Mutating a nanobody against an HPr family phosphocarrier protein

The target is an HPr family phosphocarrier protein from Eubacteriales.

Target sequence: MLEFKVLLNMIEDAKKFVSIASKYNMDIIARNPKSIYEVDASSIMGMFSLDLSDPIIITTNNDELGRKFKTEVKKYIVH

Starting nanobody, numbered sequentially along the chain: QVQLQESGGGLVQAGGSLRLSCAASAATSSIFAMGWYRQAPGKERAAAAAAAVAGGTFAADSVKGRFTISRDNAKNTVYLQMNSLKPEDTAVYYCAAWDLDGDEPKYWGQGTQVTVSS

The two are predicted to dock like this:
């Protein structure tokens, strides 16, 4: 299981992130850090139900594909 | 096709508050999100805050904590509550709206001036 944070505080960035996530055949889960509410990162309606003003947590269930995904979205990654 | 009508701008003292409103025309079923950009004198237009129909919100770091965006889906109206205003918040504030197809705003309002005096 791979976990990292991204900042998507512009609508254009969030839409691009969802487009990238949709290319991967694995579960990619997004949530706000202090929330139990989880959404599918490949779902545009799900992602746009989150507060994207602050960094969000991304979790993948496949380490090999997750590392490829993390590399493709590295410009959004924050610590 | 879609028209955005802004209101609520004006002159205010530093530390004060203003509330901007932007209403979309009745022919607006394709709008996915609405928000504000602002353009200060001599600067490029920059995103300030936005609210998606699905409930999510966006805010630039420069306004986070001071500006609160909200949306009335029944009226297709978005509100920007601006608190603790600073002279650097002086700008023309433009309402913007996105549809699902593009990354950039598709519709723009005419702009409303916000001036924050020292």
């Amino acid at each position: 299981m791979l976990e990292f944070k991204v900042l998507l505080n512009m609508i254009e960035d969030a839409k691009k992130f969802v487009s990238i996530a949709s290319k991967y055949n694995m579960d990619i889960i997004a949530r706000n850090p202090k929330s139990i509410y989880e959404v599918d990162a490949s779902s545009i309606m799900g992602m746009f139900s989150l507060d994207l003003s602050d960094p969000i947590i991304i979790t993948t269930n496949n380490d090999e594909l997750g590392r490829k995904f993390k590399t493709e979205v590295k410009k959004y990654i924050v610590h | 096709q879609v028209q955005l009508q802004e209101s609520g701008g004006g002159l205010v003292q530093a530390g004060g508050s203003l509330r901007l409103s932007c209403a979309a025309s009745a022919a607006t079923s394709s709008i996915f999100a609405m928000g504000w950009y602002r353009q200060a004198p001599g600067k490029e237009r920059a995103a300030a805050a936005a609210a998606a129909v699905a409930g999510g919100t966006f805010a630039a770091d420069s306004v986070k904590g001071r500006f609160t965006i909200s949306r009335d889906n029944a009226k297709n109206t978005v509100y920007l509550q601006m608190n603790s205003l600073k002279p650097e918040d002086t700008a023309v504030y433009y309402c913007a709206a996105w549809d699902l197809d593009g990354d950039e705003p598709k519709y723009w309002g005419q702009g409303t001036q916000v001036t924050v005096s020292s």

All binding outcomes here were computed from predicted structures, with nothing measured.

1. The first candidate carried A52Y and F58S in the binder's CDR2. The starting design had no reliable pose, so the old residues had no assignable contacts. Of the two designs, the candidate was the better predicted binder, and it became the incumbent, the design on which further mutations were made. Y52 packed against target I11 and F48, and S58 against target N9 and L52. The new ring plausibly supplied a hydrophobic anchor, although the two mutations' contributions could not be separated.

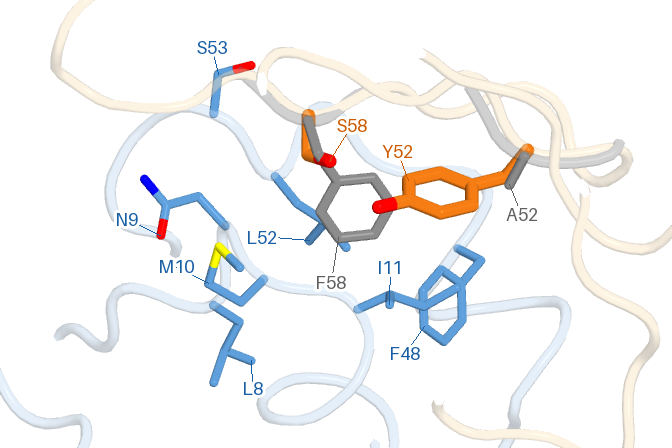
A52Y and F58S near target N9, I11, F48 and L52, with old side chains gray, new ones orange and target residues blue. Here and below, any dashes link polar atoms that lie close in one sampled model; some don't hold up in repeat predictions, and the text doesn't count them.

2. A33M lengthened a CDR1 side chain that had only grazed target I11. Swapping in methionine left the binder far weaker in the prediction, and the incumbent stayed. No reliable pose emerged, which suggested too little room for a long side chain here.

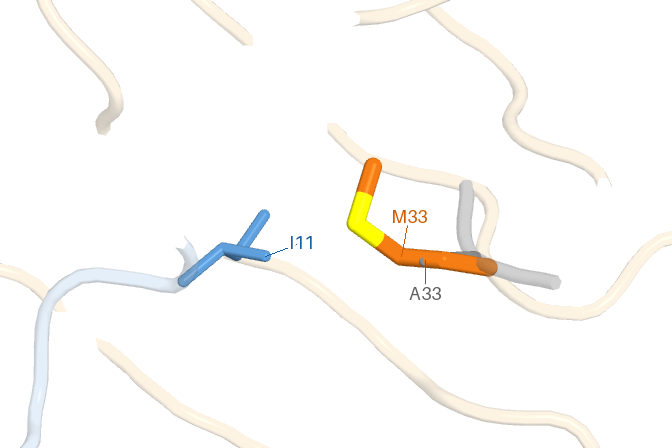
A33M beside target I11.

3. A54Y replaced a CDR2 alanine that lay against target M45, F48 and S49. In silico, the mutation raised affinity, and it was carried forward. Y54 kept those contacts and also reached target I44. Its broad ring probably covered more of this largely hydrophobic helical surface than a methyl group could.

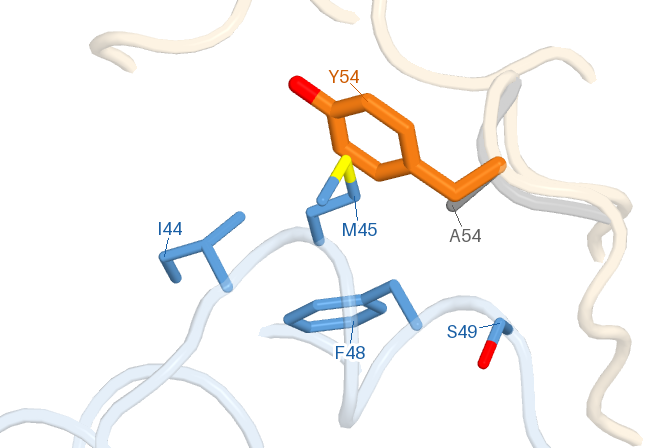
A54Y with target I44, M45, F48 and S49.

4. Y54L and G55V were introduced together in CDR2. The tyrosine had covered target I44, M45, F48 and S49, while the glycine brushed F48 and S49. The candidate was expected to bind much less avidly than the incumbent and was dropped. It had no dependable pose. Losing the ring, crowding the loop with a branched valine, or both could have been responsible.

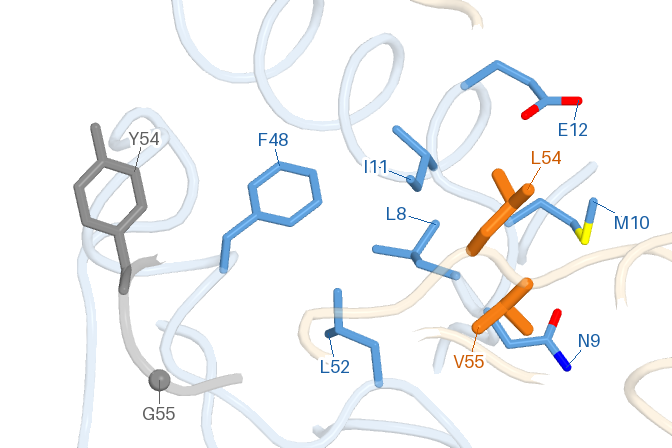
Y54L and G55V laid onto the earlier design's pose, with target residues including I11, F48 and L52.

5. F32D put a carboxylate in place of a CDR1 ring that packed against target K15, I44 and F48. Carrying it, the binder formed a weaker predicted interaction, so F32 was retained. D32 made no lasting contact, even with target K15. Binder L100 picked up F48, but binder Y54 lost I44. A short, charged side chain was probably a poor substitute for a ring on this mostly nonpolar patch.

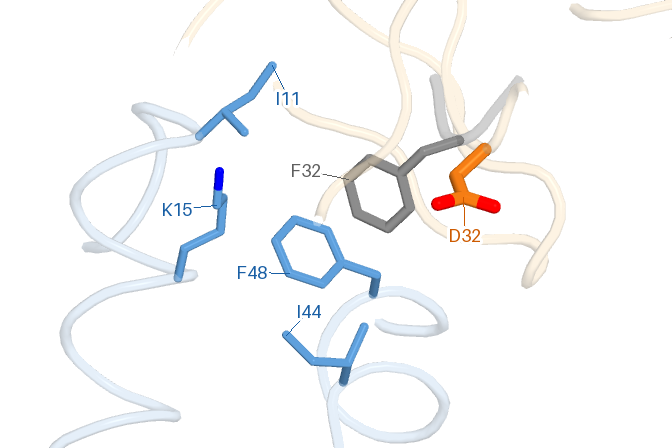
F32D with target I11, K15, I44 and F48.

6. A50F enlarged a CDR2 residue that made only glancing contact with target I11. Of the two designs, the variant was by far the better predicted binder and became the incumbent. F50 packed against I11, and binder W98 gained contact with target E12, while binder F32 lost target K15. The ring likely filled space that alanine had left open beside I11, helping to bury that hydrophobic side chain.

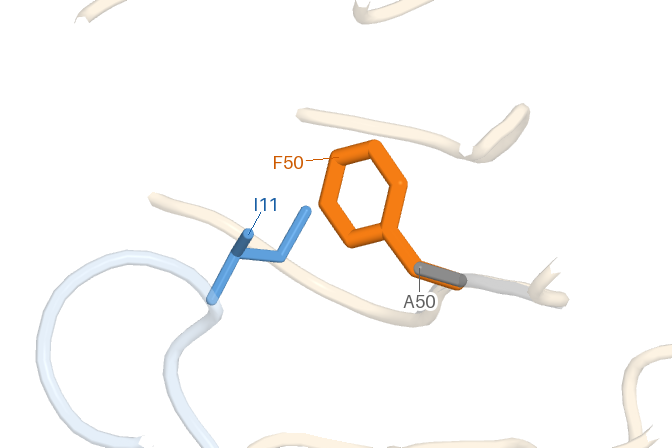
A50F beside target I11.

7. F32L exchanged the CDR1 phenylalanine, which now rested only on target F48, for an aliphatic residue. The swap left a much weaker modelled binder and was not kept. L32 still touched F48 and added target K15, so the contacts did not explain the loss. Taken with F32D, the result suggested that the ring's shape mattered as well as its hydrophobicity.

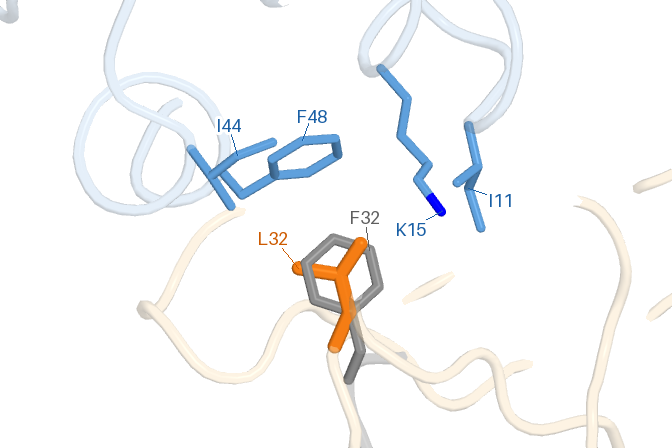
F32L with target I11, K15, I44 and F48.

8. A33G removed the CDR1 methyl group that lightly touched target I11. In silico, this lowered affinity, and alanine stayed. G33 had no persistent target contact and may also have loosened the loop. Since methionine had fared poorly too, the position appeared to need a small side chain.

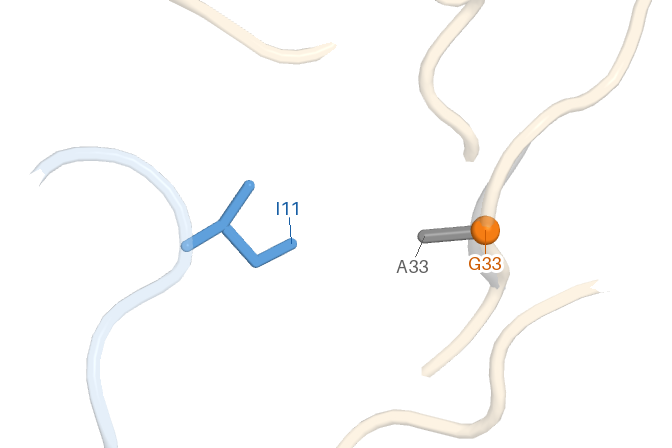
A33G beside target I11.

9. The next candidate combined T28I in CDR1 with A59H in CDR2. T28 had no regular target contact, whereas the backbone of A59 hydrogen-bonded to target N9 and S53. The candidate was predicted to bind more avidly than the incumbent, and both mutations were carried forward. H59 preserved the backbone bonds, and it also packed against S53 and hydrogen-bonded to it through its side chain. I28 made no consistent contact. Histidine was thus the likelier contributor, though neither mutation was tested alone.

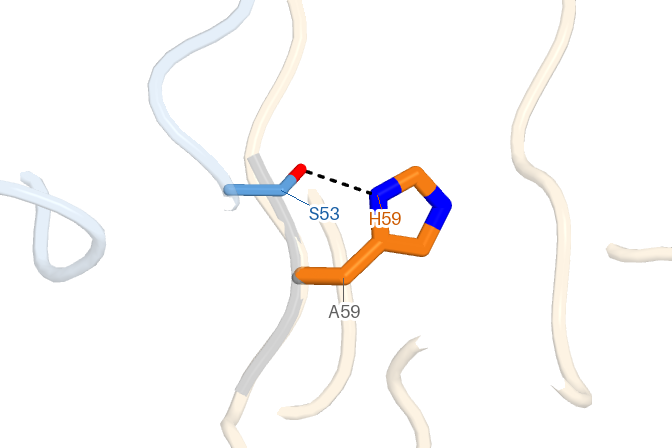
A59H beside target S53.

10. F32M and F50L replaced two binder rings, which had packed against target F48 and I11, respectively. With both mutations, the computed interaction was far weaker than the incumbent's, and the rings were retained. No trustworthy pose was found. The more flexible aliphatic side chains may have fitted less closely than the flat rings, but the loss could not be assigned to either one.

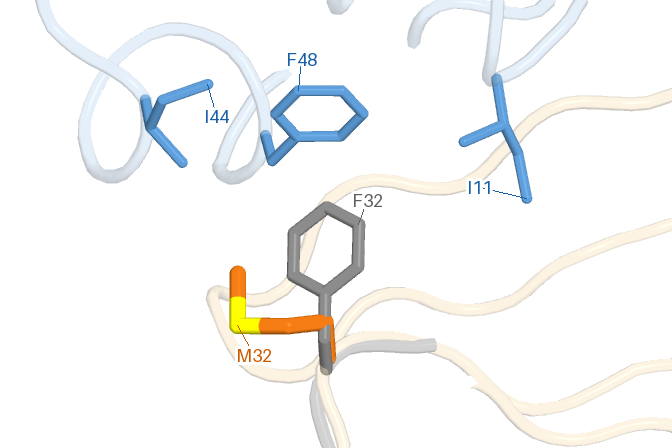
F32M laid onto the earlier design's pose, with target I11, I44 and F48.

11. G55R added a long, positively charged side chain where CDR2 skimmed target F48 and S49. Of the two designs, the incumbent remained much the better predicted binder. The candidate had no reliable pose. This single mutation suggested that the loop needed glycine's small size or its backbone freedom, which would also fit the earlier result with valine.

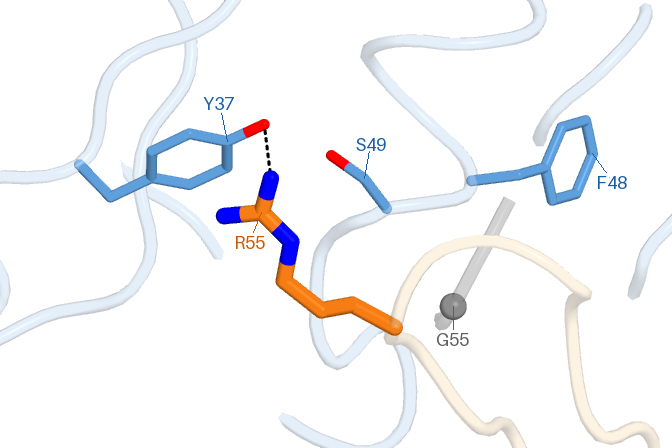
G55R with target Y37, F48 and S49.

12. Y52V and G55E altered two CDR2 residues, the tyrosine lying against target I11 and F48 and the glycine just reaching F48 and S49. Swapping them in left a far weaker predicted binder, which was discarded. Its pose could not be established. Valine may have been too short to span I11 and F48, and glutamate may have disturbed the loop as arginine apparently had. Either could have sufficed.

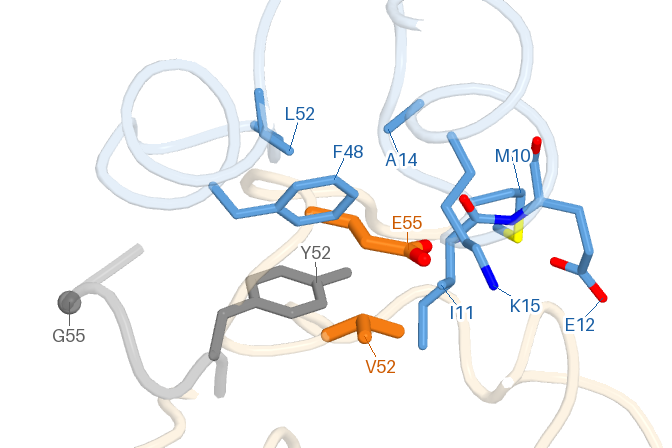
Y52V and G55E laid onto the earlier design's pose, with target residues including I11, F48 and L52.

13. Y54W and T57K were paired in CDR2. Y54 had covered target I44, M45, F48 and S49, and T57 had formed backbone-to-backbone hydrogen bonds with target L50 and L52. In silico, affinity was about unchanged, and the incumbent stayed. W54 covered the same residues, while K57 kept the backbone bonds and added packing against target D51. Binder F32 also reached target I11, and binder S58 hydrogen-bonded to the backbone of target N9. The new side chains seemed to preserve the old roles, although offsetting effects could not be excluded.

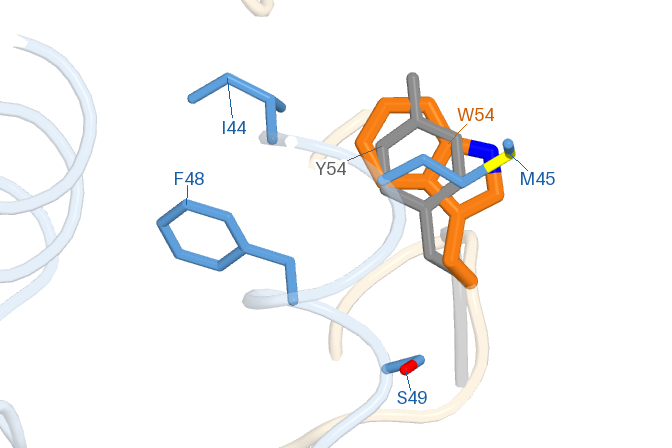
Y54W with target I44, M45, F48 and S49.

14. G56N replaced a CDR2 glycine whose backbone hydrogen-bonded to that of target F48. The candidate was expected to bind far less avidly than the incumbent and was set aside. N56 bonded to the backbone of target F48 and L50, binder F32 gained target K15 and I44, and binder Y37 bonded to target E12. However, binder Y54 lost target I44 and S49, and binder T57 lost its backbone bond to L50. Accommodating the side chain probably displaced the loop, at a cost the new contacts did not repay.

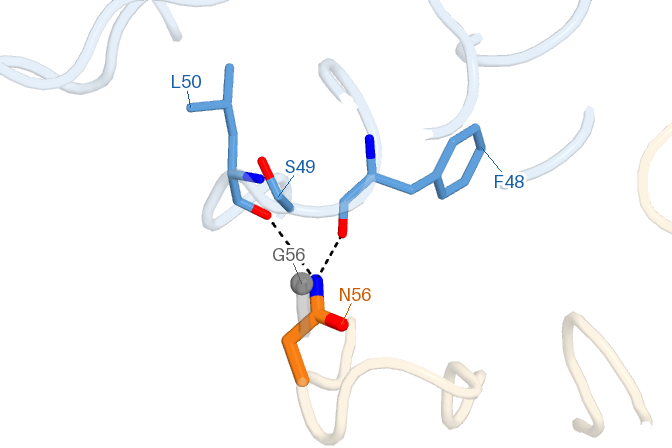
G56N with target F48, S49 and L50.

15. G56S and T57I changed adjacent CDR2 residues whose backbones paired with the target's, G56 at F48 and T57 at L50 and L52. Carrying both, the binder formed a much weaker modelled interaction, and neither was kept. No credible pose remained. The earlier asparagine result made the loss of glycine a plausible cause, but isoleucine could also have contributed.

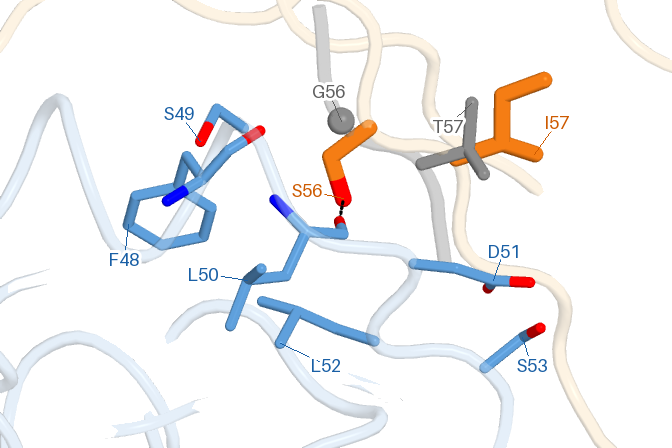
G56S and T57I with target F48, S49, L50, D51, L52 and S53.

16. Y52L substituted leucine for the CDR2 ring that bridged target I11 and F48. Between candidate and incumbent, the incumbent was the better predicted binder by a wide margin and was retained. The candidate lacked a dependable pose. With position 52 changed alone, the likely inference was that hydrophobicity did not suffice and that tyrosine's reach or flat face was needed.

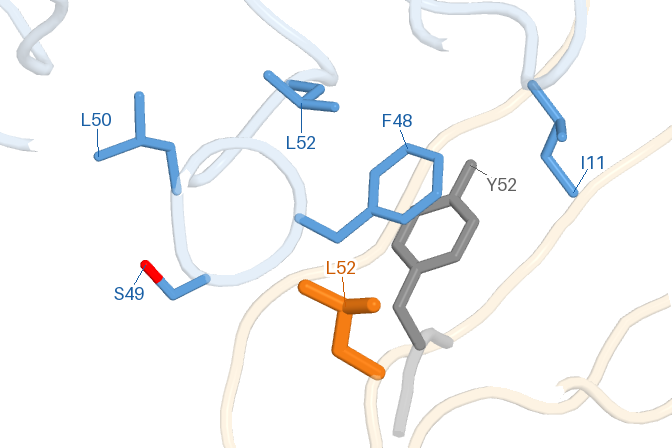
Y52L with target I11, F48, S49, L50 and L52.

17. Y54R and G56Y replaced the CDR2 ring covering target I44, M45, F48 and S49 and the glycine bonded to the backbone of F48. The swap left the binder far weaker in the prediction and was not adopted. No convincing pose was obtained. A charge on the hydrophobic patch and a bulky ring in the closely fitted loop were both plausible causes.

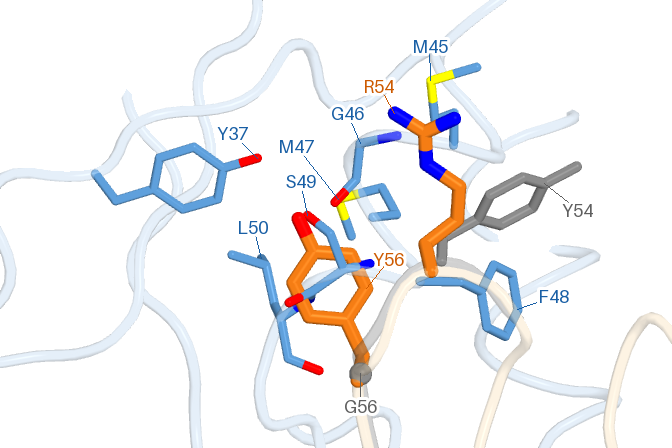
Y54R and G56Y laid onto the earlier design's pose, with target residues including M45, F48, S49 and L50.

18. S58M lengthened a CDR2 residue that nestled against target N9 and L52. In silico, it lowered affinity, so serine stayed. M58 touched only N9, and binder H59 lost its backbone bond to N9 along with its side-chain bond and packing at target S53. In the binder's framework, K64 gained packing against target D54, but D61 came close to that same negative charge. The larger side chain probably shifted this edge of the interface.

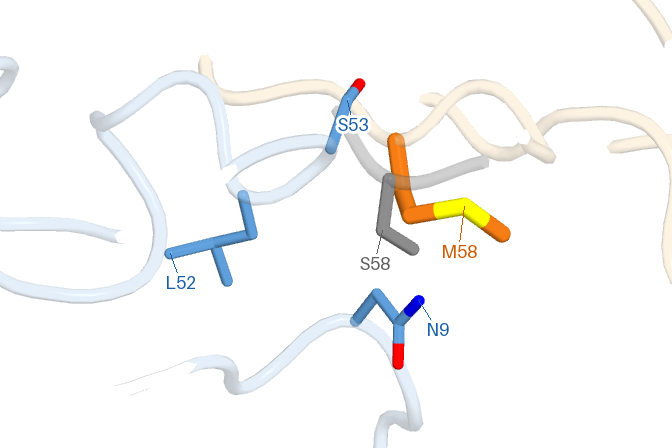
S58M with target N9, L52 and S53.

The best design overall was candidate 9, which carried T28I, A50F, A52Y, A54Y, F58S and A59H. It had a confidently modelled interface and was predicted to bind far better than the starting design.

Final sequence: QVQLQESGGGLVQAGGSLRLSCAASAAISSIFAMGWYRQAPGKERAAAAFAYVYGGTSHADSVKGRFTISRDNAKNTVYLQMNSLKPEDTAVYYCAAWDLDGDEPKYWGQGTQVTVSS

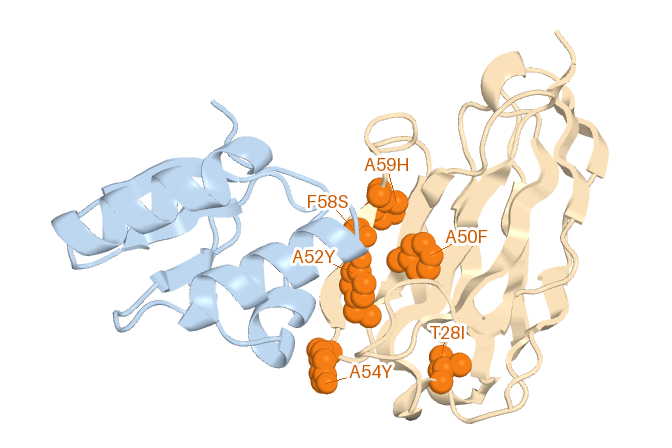
The whole final complex, with the target pale blue, the binder pale orange and side chains that differ from the start as orange spheres.

The predictions favored aromatic side chains over the target's hydrophobic patch. Binder F50 and Y52 covered target I11, binder F32 and Y52 met target F48, and binder Y54 extended across I44, M45, F48 and S49. Leucine was a poor replacement at binder position 32 or 52, whereas tryptophan at 54 was tolerated alongside T57K.

Beside these rings, the models favored small binder residues: alanine at 33, glycine at 55 and 56, and serine at 58. These apparently let CDR2 lie close enough for its backbone to hydrogen-bond with target F48, L50 and L52. Polar contacts completed the interface, with binder H59 bonding to target N9 and S53. Binder D61 bonded to target N9, binder K64 formed a salt bridge with target D54, and CDR3 touched target I11, E12 and K15, although these binder positions were never varied.

The changes to avoid, according to the predictions, were replacing the rings with aliphatic or charged residues, enlarging or removing the side chain at binder position 33, giving up either CDR2 glycine, and adding bulk at position 58. Extra contacts were no guarantee of better predicted binding, especially when they came at the expense of the backbone pairing.